# Nanobody edits against a fimbrial protein

The target was an isopeptide-forming domain-containing fimbrial protein from Pseudomonadota, possibly a single domain of it.

Target sequence: MPDLTIAKSGPTSATVGQAYDYTITVTNSGTAATTATATVSDSVPAGLTINSAAGCTISGQDVSCDIAAGLAAGATASFTINVTPEASVSGTTVSNTASVSGGGDPDCTSGCDSTPVDTVINAPDLTIAKSGPTSAT

Starting nanobody, numbered sequentially: EVQLLESGGGLVQPGGSLRLSCAASGRKFHFRTMAWFRQAPGKERELVSEISYSGSTDYADSVKGRFTISRDNSKNTLYLQMNSLKPEDTAVYYCNAERGGNYLPIDYWGQGTLVTVSS

A model of the two together, with the target as the first chain:
Amino acid sequence: MPDLTIAKSGPTSATVGQAYDYTITVTNSGTAATTATATVSDSVPAGLTINSAAGCTISGQDVSCDIAAGLAAGATASFTINVTPEASVSGTTVSNTASVSGGGDPDCTSGCDSTPVDTVINAPDLTIAKSGPTSAT
Amino acid sequence: EVQLLESGGGLVQPGGSLRLSCAASGRKFHFRTMAWFRQAPGKERELVSEISYSGSTDYADSVKGRFTISRDNSKNTLYLQMNSLKPEDTAVYYCNAERGGNYLPIDYWGQGTLVTVSS
Repeated sequence: MPDLTIAKSGPTSATVGQAYDYTITVTNSGTAATTATATVSDSVPAGLTINSAAGCTISGQDVSCDIAAGLAAGATASFTINVTPEASVSGTTVSNTASVSGGGDPDCTSGCDSTPVDTVINAPDLTIAKSGPTSAT
Repeated sequence: EVQLLESGGGLVQPGGSLRLSCAASGRKFHFRTMAWFRQAPGKERELVSEISYSGSTDYADSVKGRFTISRDNSKNTLYLQMNSLKPEDTAVYYCNAERGGNYLPIDYWGQGTLVTVSS
């Protein structure tokens, strides 16, 4: 049987205006290859701008990535979502989870979740902003 | 299917304490934010407290210093320690949990547990 597990990684802190990555890894920890498409779903929290998600479809804040049938036992598939936190989430913790469904894993018919990645969003370094560029004209 | 089940409600005298629990059933699920809400007779449901997966907490002003939220991620269980209870804390308390992903129900709710604070 295929047996899908999904992991998500990302930083524990980030800064408004500075991009960072979430990395999603799906592993077939089962004894057989996947028998159907496995779909990764990631609803990126509001206030994070999605810069890129190569190999995935982006619709608003929703990212969807397909893994074709035939993911071998022990094999992985990985996706990177690059985001930039906006000022509206400064001083908050954003929490982002991914789910995988399908692939012929009966435990994941309604989705299997990664553990959430919690990222504390810090305000920009105001010392740098105050001592930044010389006066522009 | 993910189901949330609250326990620990009951009748208590003012100044007393109760501990609410909410256990989640199901396999391969993890929650982002978990929260306690309450609804008193004749009032709208209100947020009491919430806690992130990493343990960051927030509380309604009316319960700060008296209530403590916590969670055990290994058991998918949410707790609310309620101390120094007052008659205005009388309500049905609901467990709420947010699941990630964009194609399934994001929010799950328990059935509620009644807390009555009465002299």

Nothing was tested at the bench, so every structure and every change in binding below is a prediction.

## The edges of CDR1 and CDR3

Round 1 applied F29T+N102I to the starting design, the first template. In the binder's CDR1, Phe29 had grazed target Asp113, while Asn102 in CDR3 had brushed target Ser41, Ser43 and Asp62. The pair rendered the binder less potent in the prediction and was dropped. The variant could not be placed reliably, and such faint original contacts did not explain the loss.

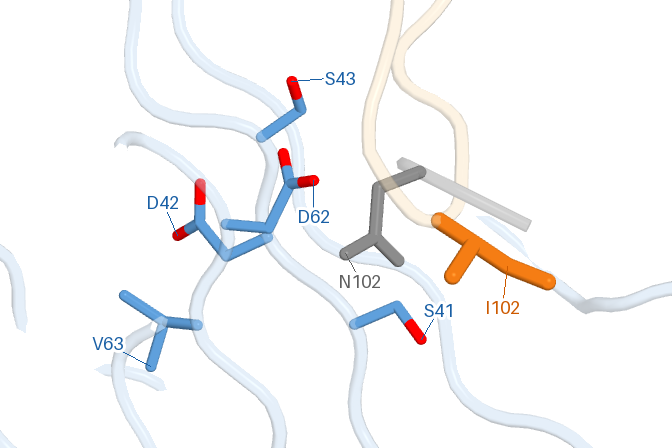
N102I overlaid on the template's pose near target Ser41, Ser43 and Asp62, with the old side chain gray, the new one orange and target residues blue. These views use one predicted model apiece and draw its polar contacts as dashes; the text counts only contacts that most of the models share.

Round 2 tried F29V alone, at the same glancing contact with target Asp113. Compared with the template, it was predicted to preserve affinity, and the template stayed. The pose was uncertain, but the tie suggested that the ring at position 29 contributed little.

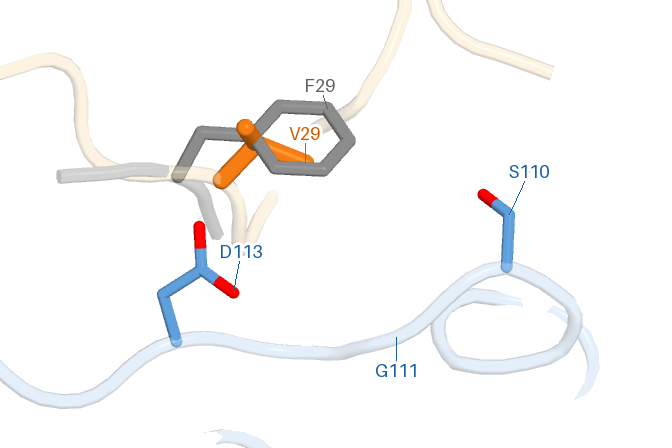
F29V beside target Ser110, Gly111 and Asp113.

## CDR2 and CDR3 against the strands

Round 3 made S52L in CDR2, where the serine had hydrogen-bonded to target Asp118. The computed result was better than the template's, and the edit was carried forward. Leu52 lay against target Thr93. Threonine offers a methyl group, so a longer nonpolar side chain probably gained more by covering it than was lost with the hydrogen bond.

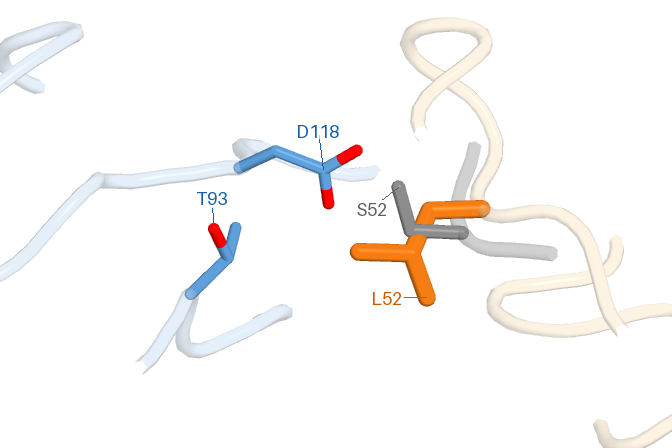
S52L with target Thr93 and Asp118.

Round 4 combined G100I+Y103F in CDR3. Gly100 had skimmed target Thr97 and Ser99, and Tyr103 had held no lasting contact. As far as predicted binding went, the pair was beneficial, and it entered the template. Ile100 met target Ser43, while Phe103 spread across Ser41, Asp42, Ser43, Asp62, Val63 and Ser64. These short strand residues plausibly formed a shelf for a flat ring, though the round could not divide the credit between the edits.

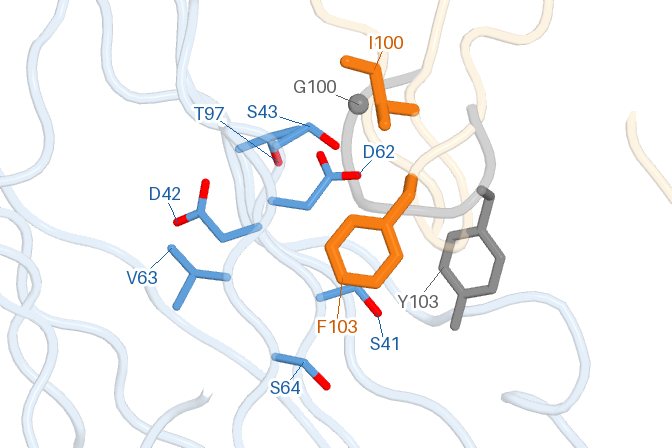
G100I+Y103F with target Ser41 to Ser43, Asp62 to Ser64, and Thr97.

Round 5 tested L52N+F103N. In the template, Leu52 rested on target Thr93 and Asp118, and Phe103 covered the strand shelf. The modelled variant engaged the target far less strongly and was discarded. Asn52 hardly reached its neighbours. Asn103 still touched target Ser41 and Asp62 and hydrogen-bonded to the backbone of Asp42 and Ser43, but left Val63 and Ser64. The new bonds apparently could not repay the nonpolar contact lost across both sites.

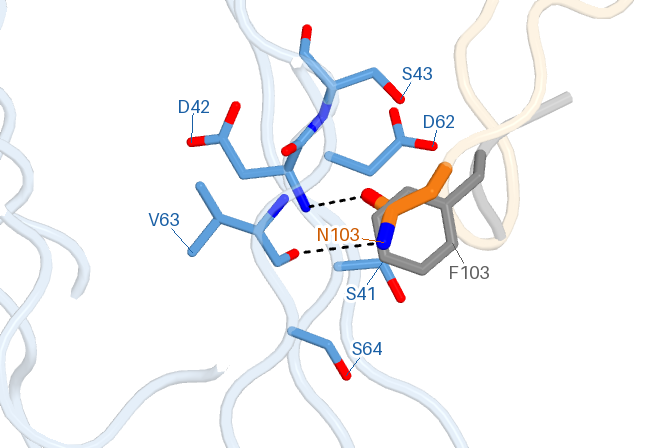
F103N with target Ser41 to Ser43 and Asp62 to Ser64.

Round 6 introduced F31K+I100N. Phe31 in CDR1 had only grazed target Pro116, and Ile100 had leaned on Ser43. The variant's affinity was estimated to be far below the template's, so neither edit was kept. No dependable pose emerged. Both edits made a hydrophobic side chain polar, which may have cost contact or disturbed the binder's own loops.

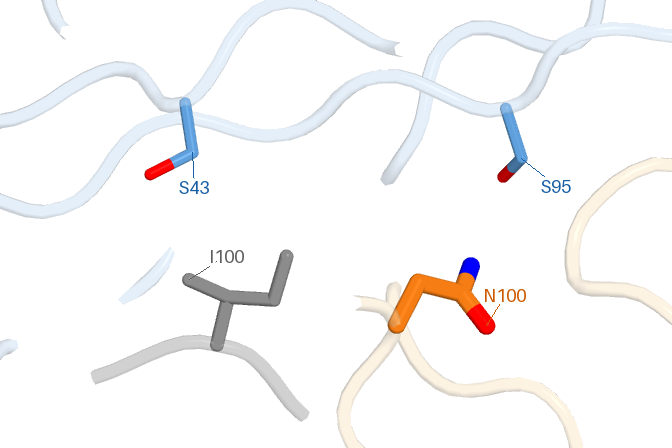
I100N overlaid on the template's pose near target Ser43 and Ser95.

## CDR1 and the acidic loops

Round 7 paired K28L+L52H. Lys28 had formed salt bridges with target Asp3 and Asp105, hydrogen-bonded to the backbone of Leu4, touched Cys112 and shared a backbone hydrogen bond with Asp113. Leu52 had covered Thr93 and Asp118. The edits rendered the binder much less potent by prediction and were rejected. The binding geometry was unresolved. Leucine cannot pair with aspartates, making the lost charge a likely cause, although His52 may have contributed.

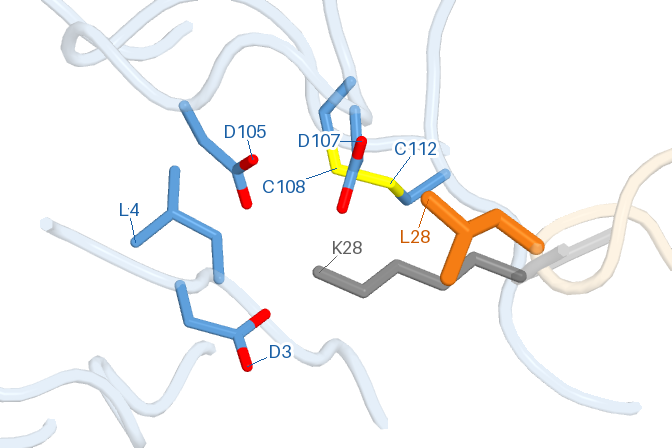
K28L among target Asp3, Leu4, Asp105, Asp107 and Cys112.

Round 8 made the single edit H30I in CDR1. His30 had lain along target Asp113, Ser114 and Thr115, with its backbone hydrogen-bonded to Asp113. Relative to the template, the edit was predicted to reduce affinity sharply, and it was set aside.

Ile30 kept the backbone bond and exchanged Ser114 for Pro116. Nearby, binder Lys28 lost its bonds to target Leu4 and Asp105, and binder Arg32 left Thr97. Binder Arg27 gained hydrogen bonds to the Asp107 backbone and Ser110, and Arg99 gained contact with Asp113. The branched side chain seemed to shift CDR1 at the expense of the lysine's anchorage.

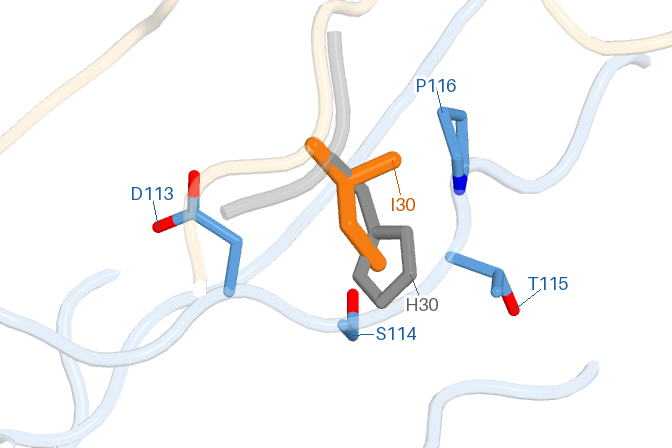
H30I along target Asp113, Ser114, Thr115 and Pro116.

Round 9 applied R27Y+L52T. Arg27 in CDR1 had made a salt bridge with target Asp107, and Leu52 had sat against Thr93 and Asp118. The prediction came out far worse than for the template, which was retained. No trustworthy complex was obtained. Tyrosine lacks the charge and threonine the reach of the residues they replaced, so either could have been responsible.

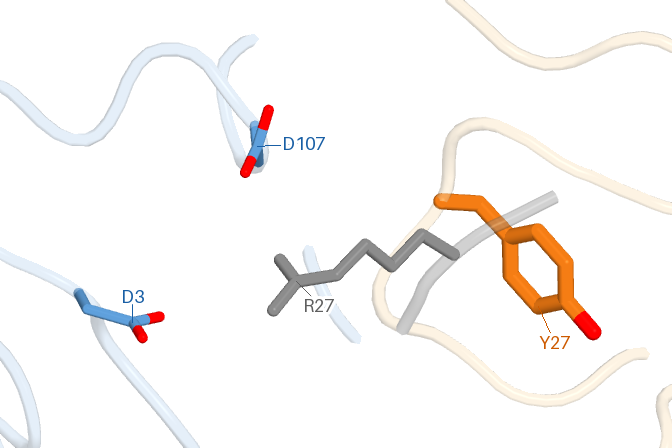
R27Y near target Asp3 and Asp107.

## CDR2 and CDR3 along the stretch from Thr93 to Val120

Round 10 changed adjacent CDR2 residues with Y53M+S54F. Tyr53 had rested on target Thr115 and Pro116, while Ser54 had hydrogen-bonded to Asp118 through both backbone and side chain. For predicted binding, the pair was strongly detrimental and was not adopted. The variant had no convincing pose. Aromatic rings sit well against proline and small hydroxyls suit carboxylates, so removing both matches probably undermined this loop.

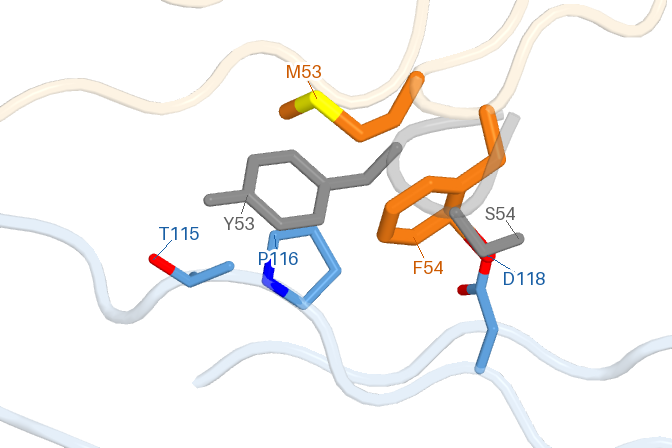
Y53M+S54F with target Thr115, Pro116 and Asp118.

Round 11 tested L52S+R99H. Leu52 had contacted target Thr93 and Asp118, and Arg99 in CDR3 had formed a salt bridge with Asp113 and a hydrogen bond to the Ser110 backbone. In the model, this variant bound much more weakly than the template and was abandoned.

Ser52 made no persistent contact. His99 hydrogen-bonded to target Asp113 and the backbone of Ser110 and Gly111, but formed no salt bridge. The backbone of binder Ile100 and Gly101 also bonded to Asp113, while binder His30 lost its hold there. Binder Arg27 gained a bridge to Asp3, and Arg32 left Thr97. The rearranged bonds seemingly did not make up for the missing charge and leucine.

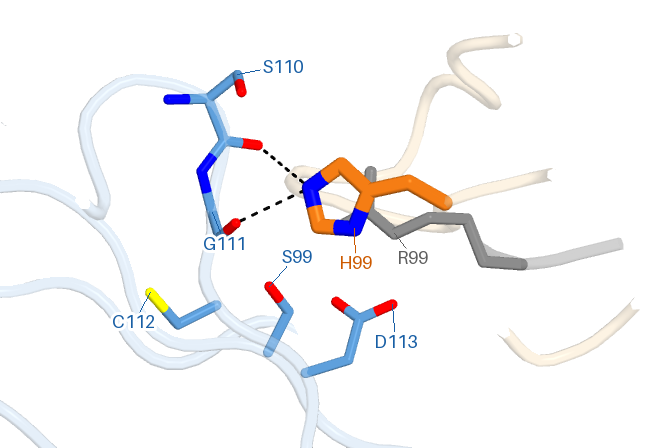
R99H with target Ser99 and Ser110 to Asp113.

Round 12 introduced S56R+G101P. Ser56 in CDR2 had made no regular contact, and Gly101 in CDR3 had lightly touched target Ser99 and Ser110. The variant's estimated affinity was higher than the template's, and it became the new template.

Arg56 lay against target Thr93 and hydrogen-bonded to it. Pro101 only brushed Ser41, Ser99 and Ser110, but binder Asn102 gained a backbone hydrogen bond to Ser41, and Lys28 gained contact with Asp107. Arginine's reach and proline's stiffening of CDR3 were both plausible causes, and neither was tested alone.

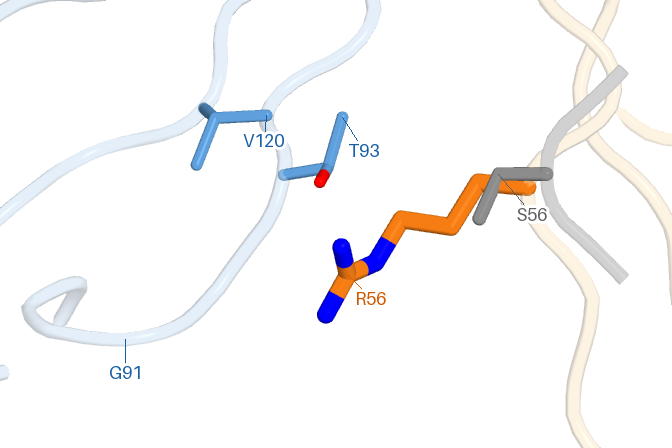
S56R with target Gly91, Thr93 and Val120.

## Rings and charges across the binding loops

Round 13 made F29L+Y53R. Phe29 had grazed target Asp113, and Tyr53 had covered Thr115 and Pro116. Against the template, the pair was predicted to lower affinity greatly, and it was dropped. The variant's placement was unreliable. Since position 29 had tolerated valine on the starting design, suspicion fell mainly on the loss of the Tyr53 ring.

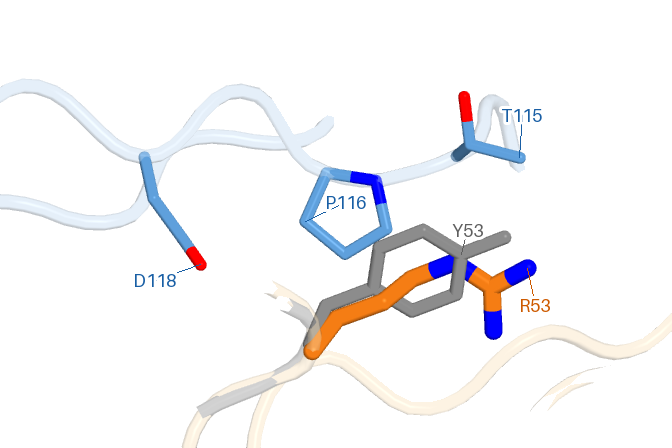
Y53R overlaid on the template's pose near target Thr115, Pro116 and Asp118.

Round 14 applied S54R+F103R. Ser54 had hydrogen-bonded to target Asp118, and Phe103 had lain over Ser41, Asp42, Asp62, Val63 and Ser64. The computed outcome was much worse, leaving the template in place. No credible pose was found. Although both arginines were placed near aspartates, charge attraction apparently could not replace the fit of a small hydroxyl and a flat ring.

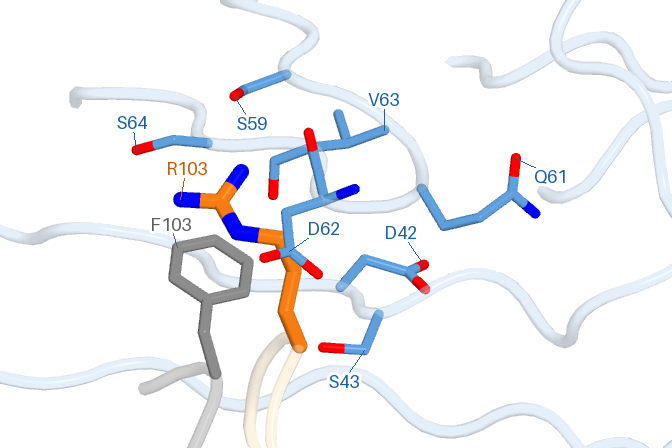
F103R overlaid on the template's pose near target Asp42, Ser43 and Asp62 to Ser64.

Round 15 combined L52N+F103Y, replacing the leucine on target Thr93 and Asp118 and the phenylalanine on the strand shelf. In terms of modelled binding, the pair was very harmful and was not kept. The pose remained undetermined. Both edits added polar groups where nonpolar side chains had met the target, and their effects could not be separated in this round.

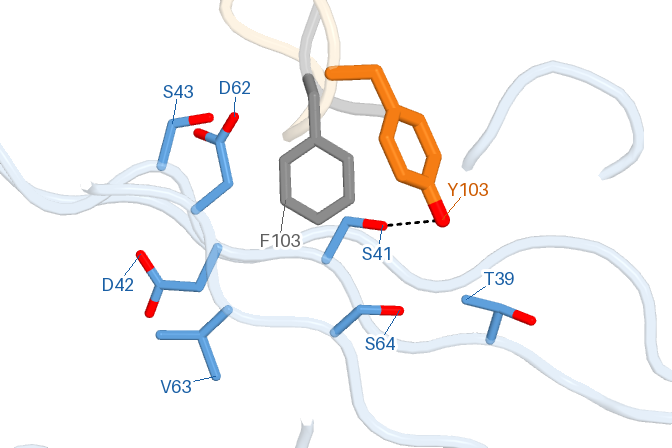
F103Y with target Thr39, Ser41 to Ser43 and Asp62 to Ser64.

Round 16 tested R27H+R99Q. Arg27 had formed a salt bridge with target Asp107, and Arg99 had bridged to Asp113 while hydrogen-bonding to the Gly111 backbone. The variant was predicted to engage the target far less strongly than the template and was rejected. It could not be positioned with any certainty. Glutamine is neutral and histidine mostly so, which pointed to lost charge pairing with the acidic loop.

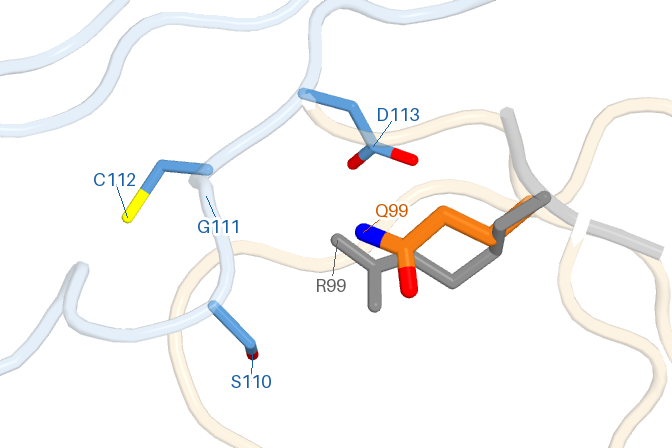
R99Q beside target Ser110, Gly111, Cys112 and Asp113.

Round 17 tried F103Y alone, where Phe103 had covered target Ser41, Asp42, Asp62, Val63 and Ser64. Its affinity was estimated to be far lower than the template's, and the template stood. No reliable pose showed why, but the added hydroxyl may have been hard to accommodate on the shelf. This agreed with Tyr103's lack of lasting contact before round 4, and suggested that F103Y could have accounted for the loss in round 15.

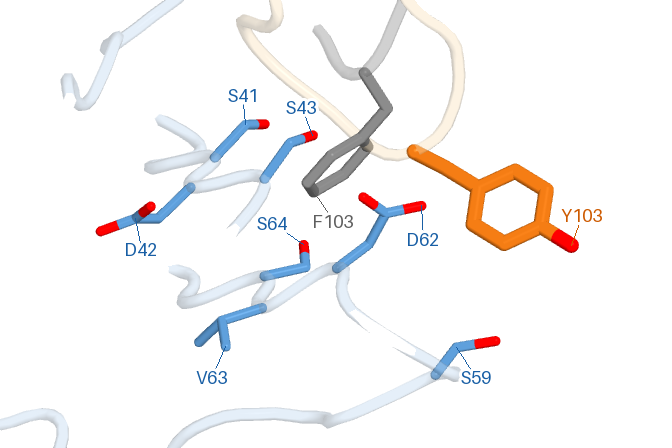
F103Y with target Ser41 to Ser43, Ser59 and Asp62 to Ser64.

## The whole interface

The best design was the round 12 template, carrying S52L+S56R+G100I+G101P+Y103F. It was predicted to bind far better than the starting nanobody, with moderate confidence in the modelled interface.

Final sequence: EVQLLESGGGLVQPGGSLRLSCAASGRKFHFRTMAWFRQAPGKERELVSEILYSGRTDYADSVKGRFTISRDNSKNTLYLQMNSLKPEDTAVYYCNAERIPNFLPIDYWGQGTLVTVSS

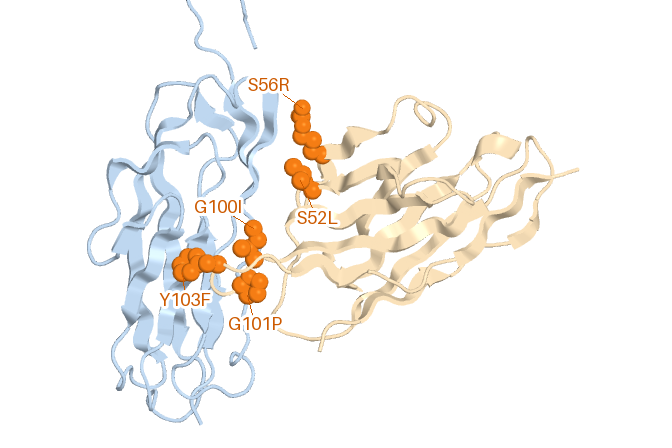
The final complex, with the target pale blue, the binder pale orange and side chains that differ from the start as orange spheres.

Against the target's acidic loops, the predictions favored positive side chains: binder Arg27 for Asp107, Lys28 for Asp3 and Asp105, and Arg99 for Asp113. They also favored His30 along target Asp113 to Thr115. Binder Arg32 contacted target Ser95 and Thr97 but was never varied.

In CDR2, they favored nonpolar Leu52 against target Thr93, aromatic Tyr53 over Thr115 and Pro116, and small, hydrogen-bonding Ser54 at Asp118. In CDR3, they favored the plain ring of Phe103 across the target's Ser41 and Val63 strands. Binder Arg56, Ile100 and Pro101 arrived in successful pairs, so their individual worth remained unknown.

The predictions argued against neutralizing the basic residues, putting polar groups at binder positions 52 or 103, removing the ring at 53, enlarging 54 or placing isoleucine at 30. Of these losses, only H30I and F103Y were shown by single edits, and the rest were inferred from pairs.